The target is an HPF/RaiA family ribosome-associated protein from Betaproteobacteria.

Target sequence: MQIKIQIKGLPRAAKLRRLAAHKIDLALARYAHAIQEASIRLDDINGPDRGGVDKLCCVVLRMKDNSILVIEELGSDIAQVIGRVADRLHQSVARQLSRIIGVDRNGIRPSLAASAA

Starting nanobody, numbered sequentially along its chain: QVQLQESGGGLVQPGGSLRLSCAASGFISPAYILSWVRQAPGEGREWVSGIELAFDKTDYADSVKGRFTIARDNVKNTLYLLMDSLKSDDTAVYYCAKSSDFVNPRDLSLGDSWGQGTQVTVSS

All structures and binding outcomes here are computed predictions, with no measured affinities behind them.

What happens when S100 in the binder's CDR3, which has no lasting contact with the target, takes the edit S100R? Predicted binding is stronger, and this mutant becomes the working design. R100 forms a salt bridge with target E72, and binder F27 gains contact with target D43. The long, positively charged arginine probably helps by reaching a carboxylate that serine cannot.

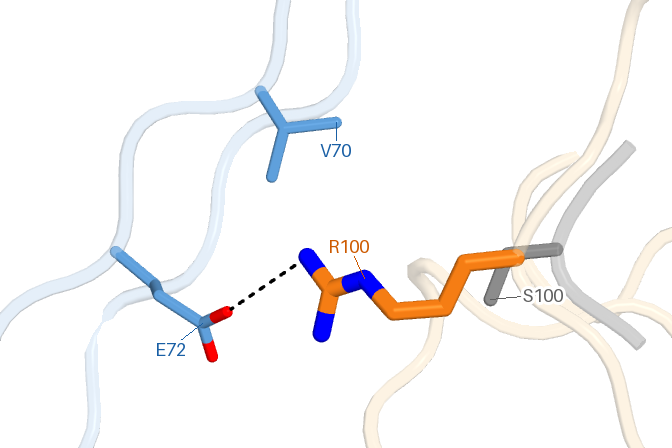
S100R beside target V70 and E72, with the old side chain gray, the new one orange and target residues blue. In every panel, a dashed line is a polar contact in that particular model; a bond that most other predictions lack is treated as absent in the text.

Binder R100 now pairs with target E72, while binder F102 rests against target I68. How does a mutant with R100S and F102T fare? It is much less likely to bind, by the model. The salt bridge disappears, T102 only grazes I68, and binder F27 loses target D43. Giving up a charge pair and shrinking a hydrophobic side chain may both contribute.

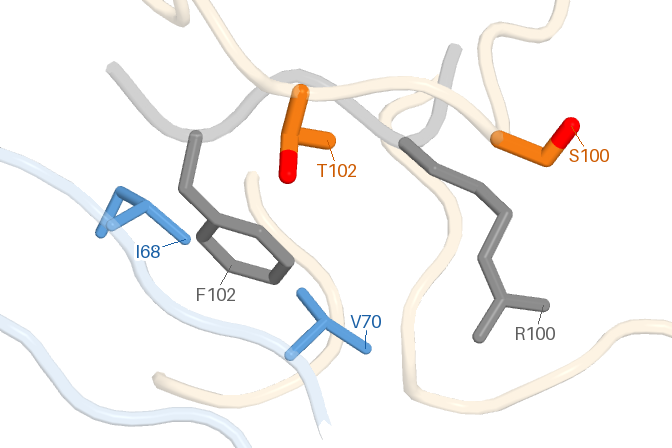
R100S and F102T near target I68 and V70, with the old binder laid onto the new pose.

In CDR1, binder F27 lies against target D43, I45 and L56. What if F27L is combined with R100I, which replaces the partner of target E72? The predicted effect is strongly negative. L27 keeps only I45, I100 makes no stable contact, and binder S29 loses its hydrogen bond to E72. Leucine seems too small to span the patch that the ring covers, though its cost cannot be separated from that of R100I.

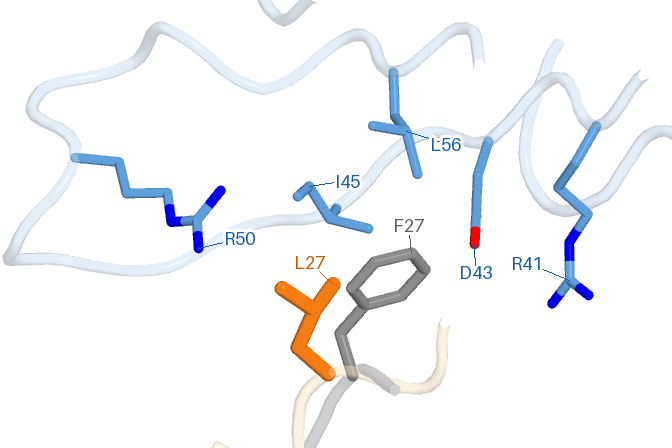
F27L among target R41, D43, I45, R50 and L56.

Binder P30 touches target R41 and C58, whereas binder V103 has no regular partner. Do P30F and V103S change the prediction? Predicted binding is about the same, so the working design stands. F30 keeps proline's contacts and adds target S39 and I40, S103 stays unengaged, and binder F27 loses target D43. The gains and the loss may offset each other, so a larger footprint need not bring a benefit.

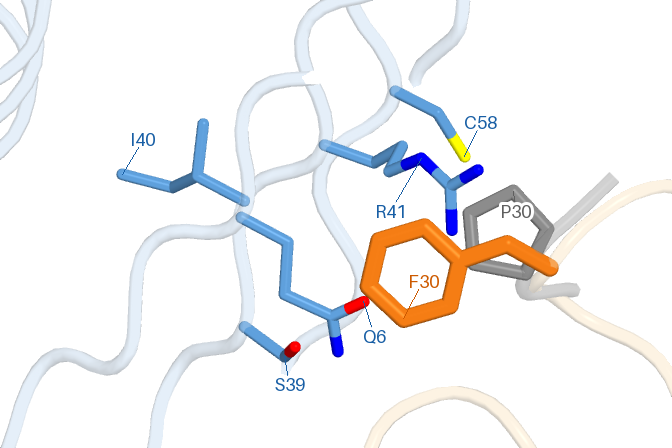
P30F with target Q6, S39, I40, R41 and C58.

What does F102T do alone, replacing the binder's ring against target I68? It is expected to reduce affinity and is not kept. T102 still meets I68, but binder S29 and R100 both lose their bonds to target E72, and binder F27 leaves target D43. In this setting, the smaller side chain may let the binder settle differently, with effects beyond the edited site.

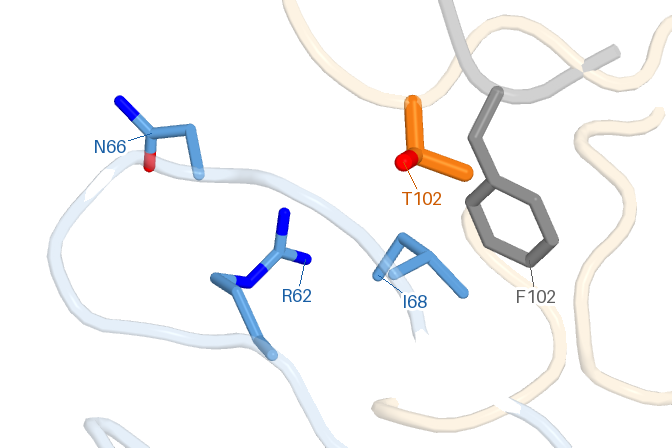
F102T near target R62, N66 and I68.

In CDR2, binder F55 covers target E37, A38, S39, V60, L61 and R62, and binder D56 forms a salt bridge with target K4. What follows from F55L with D56P? Predicted binding is far weaker. The model cannot place this mutant reliably, so there are no new contacts to interpret. Plausible causes are the loss of a broad ring, the loss of a charge, and proline's restriction of the loop backbone.

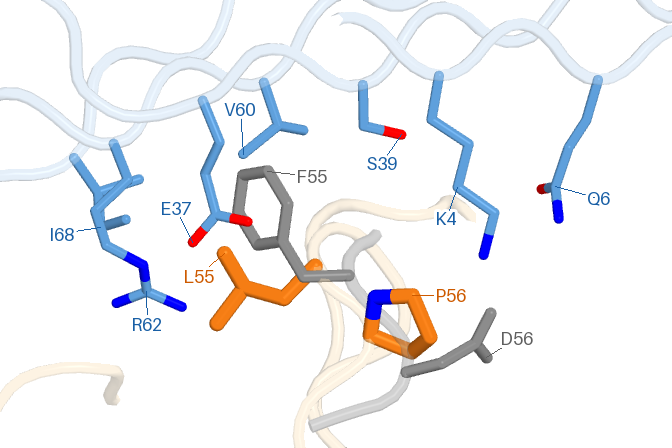
F55L and D56P laid onto the earlier design's pose, with target residues including K4, E37, S39, V60 and R62.

Binder E52 pairs with target R62, as binder R100 does with target E72. How do E52R and R100S play out together? By the model, the mutant is far less likely to bind, and its position on the target is uncertain. The edits remove the binder's half of both salt bridges, and an arginine at 52 would probably repel R62 as well.

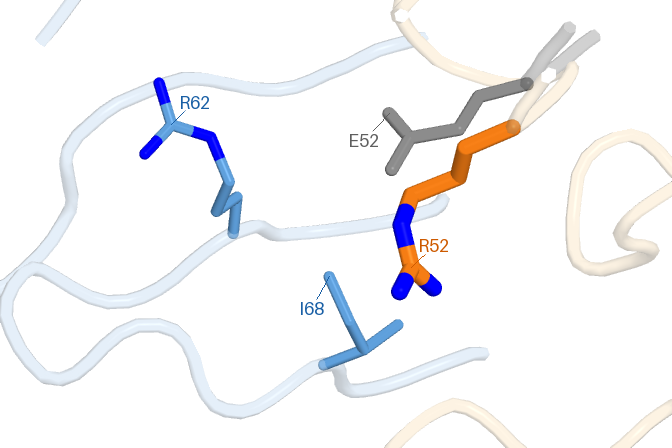
E52R beside target R62 and I68.

Suppose F27L, at the binder's contact with target D43, I45 and L56, comes with E52D, at its salt bridge to target R62. What is the result? The pair is expected to reduce affinity sharply, and no dependable complex emerges. Both edits preserve chemical character while shortening the side chain, so reach may matter, but neither is tested alone.

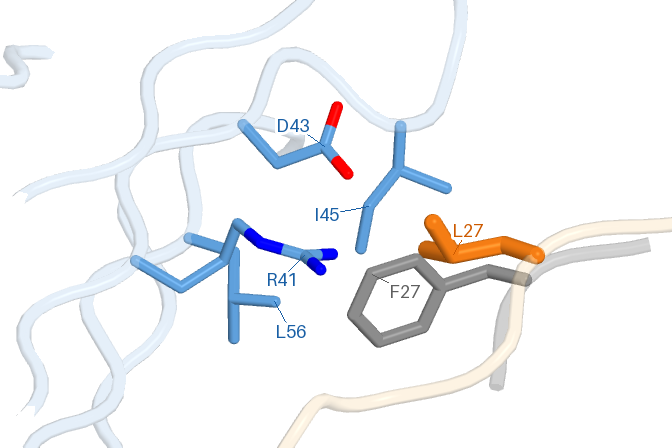
F27L with target R41, D43, I45 and L56.

Binder A31 sits against target V70. What happens when A31L accompanies F27L, which again replaces the ring on target D43, I45 and L56? The predicted effect is large and negative. The model finds no convincing way to dock this mutant. One possibility is that CDR1 now underfills one site while crowding another.

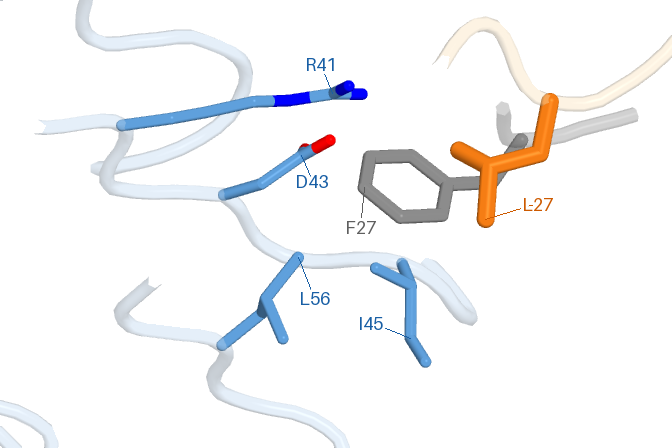
F27L and the target patch of R41, D43, I45 and L56.

How about editing two binder phenylalanines, with F27L at the patch around target I45 and F55Y on the strands bearing target S39 and V60? Predicted binding is much weaker, with no trustworthy arrangement of the two proteins. Tyrosine adds only a hydroxyl, which could be costly to bury without a partner, but F27L might equally account for the decline.

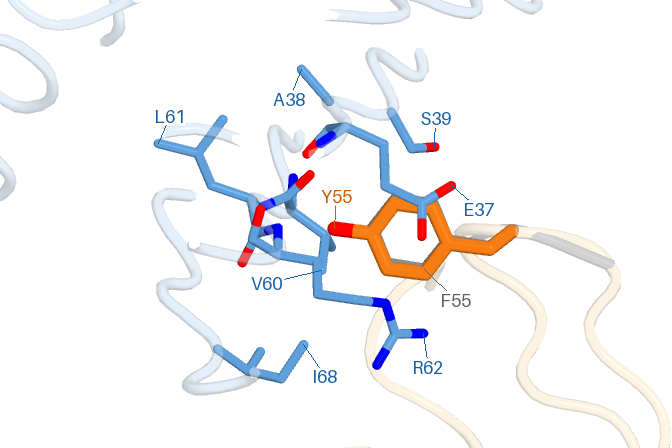
F55Y laid onto the earlier design's pose, near target E37, A38, S39, V60, L61, R62 and I68.

With binder F27 left in place, what comes of F55Y on those same strands together with A31I at the contact with target V70? This mutant is also much less likely to bind, by the model, and its placement is unresolved. Branched isoleucine may crowd a site suited to alanine, or the hydroxyl may fit poorly. The pairing leaves both explanations open.

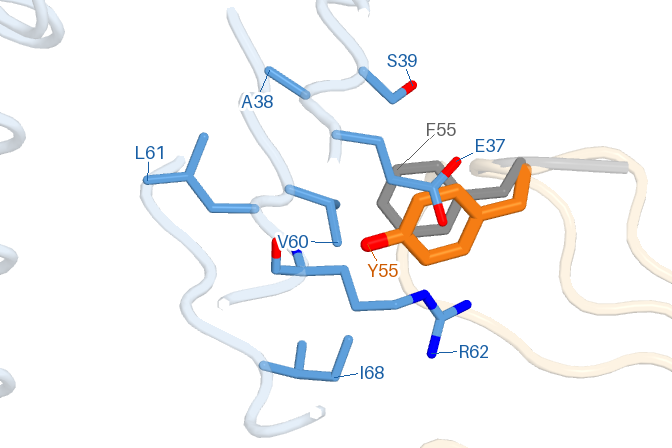
F55Y overlaid on the earlier design's pose, with target residues including E37, S39, V60 and R62.

What does the single edit F55W do where the binder covers target E37 to S39 and V60 to R62? It is expected to reduce affinity greatly. W55 retains most of those contacts, losing target A38 and gaining target I68. That modest exchange does not explain so large a drop, though the site may favor the particular shape of phenylalanine.

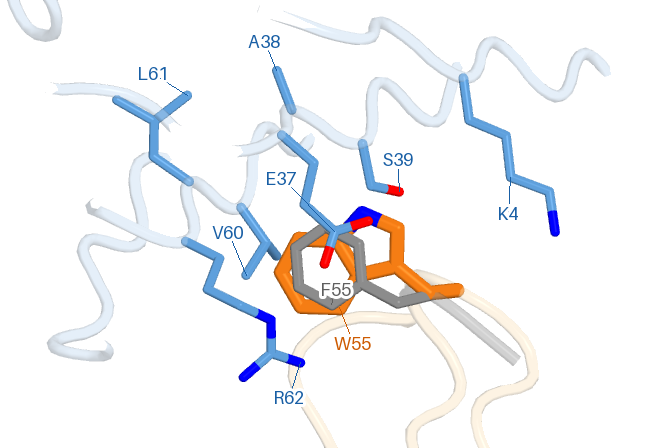
F55W among target K4, E37, A38, S39, V60, L61 and R62.

Back in CDR3, binder D101 has no persistent target contact, and its neighbor F102 leans on target I68. What do D101I and F102M bring? Predicted binding is far stronger, and this mutant becomes the working design. I101 reaches target V60 and M102 holds on to I68, although binder R100 loses its salt bridge to target E72. Replacing an unpaired charge with a hydrophobic side chain beside V60 is a likely benefit, but methionine may share the credit.

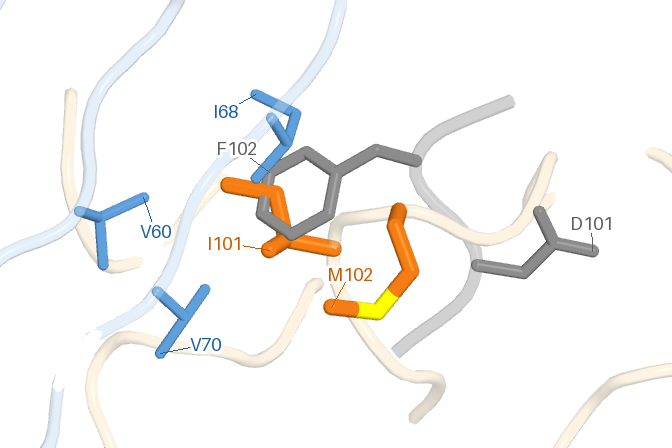
D101I and F102M with target V60, I68 and V70.

Binder M102 now touches target I68, while binder Y32 makes no consistent contact. Where do Y32S and M102T lead? The predicted effect is positive, and both edits enter the working design. T102 stays on I68 and S32 remains unengaged. Binder P30 gains target L56, and binder K57 loses a salt bridge to target E37. These contacts do not clearly explain the gain. Since F102T alone is unfavorable, threonine may be easier to accommodate beside binder I101, or Y32S may outweigh its cost.

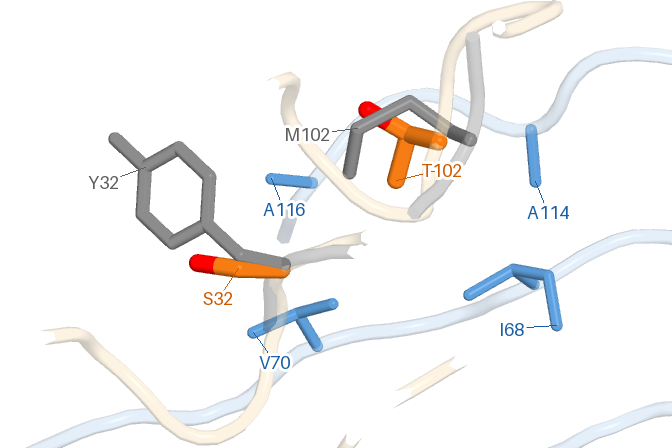
Y32S and M102T with target I68, V70, A114 and A116.

What is the effect of A31L and T102H, at the binder's contacts with target V70 and I68 respectively? By the model, binding becomes far less likely, and neither edit is kept. L31 touches target C58 as well as V70, while H102 hardly reaches I68. Binder K57 regains target E37 and binder V103 meets target S67, but binder F27, S29 and P30 lose target L56, E72 and C58, respectively. Leucine may be wedging CDR1 away from the surface, though histidine could also contribute.

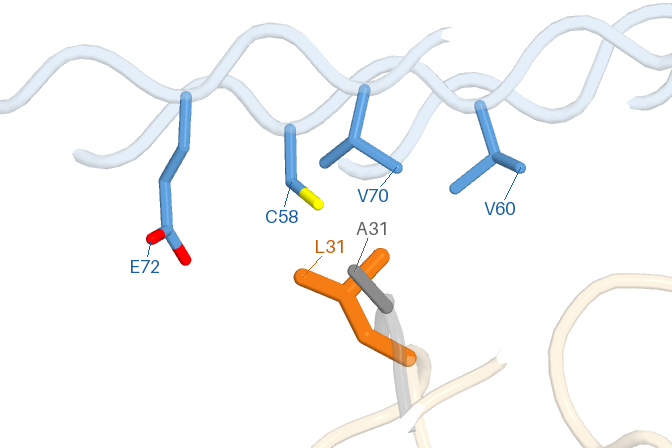
A31L beside target C58, V60, V70 and E72.

The best design overall carries Y32S, S100R, D101I and F102T relative to the start, and its predicted binding is far stronger, with a confidently modelled interface.

Final sequence: QVQLQESGGGLVQPGGSLRLSCAASGFISPASILSWVRQAPGEGREWVSGIELAFDKTDYADSVKGRFTIARDNVKNTLYLLMDSLKSDDTAVYYCAKSRITVNPRDLSLGDSWGQGTQVTVSS

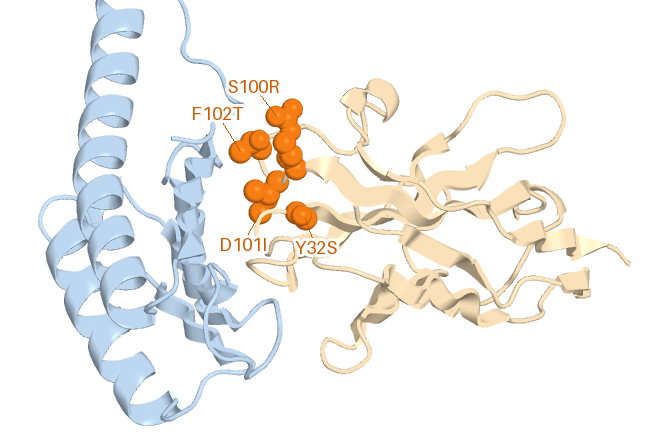
The whole final complex, with the target pale blue, the binder pale orange and side chains that differ from the start as orange spheres.

The predictions favor a binder that covers the hydrophobic residues on this target's strands with closely fitting side chains. In CDR1, that means phenylalanine at 27 against target I45 and L56 and a small alanine at 31 against target V70, although both preferences rest on paired edits. Binder position 30 appears to accept proline or phenylalanine. In CDR2, phenylalanine is favored at 55, across target E37 to S39, V60 and R62, with acidic residues at 52 and 56 facing target R62 and K4.

In CDR3, the model favors hydrophobic isoleucine at 101 against target V60 and a residue at 102 that stays on target I68, with the best choice apparently depending on the other edits present. Arginine at binder position 100 helps in the starting sequence, but its salt bridge is absent from the final complex.

The clearest edit to avoid is F55W. The predictions also disfavor every mutant with leucine at binder position 27, a bulkier residue at 31, leucine or tyrosine at 55, or a replacement for E52 or D56, though each of these carries a second edit that may share the blame.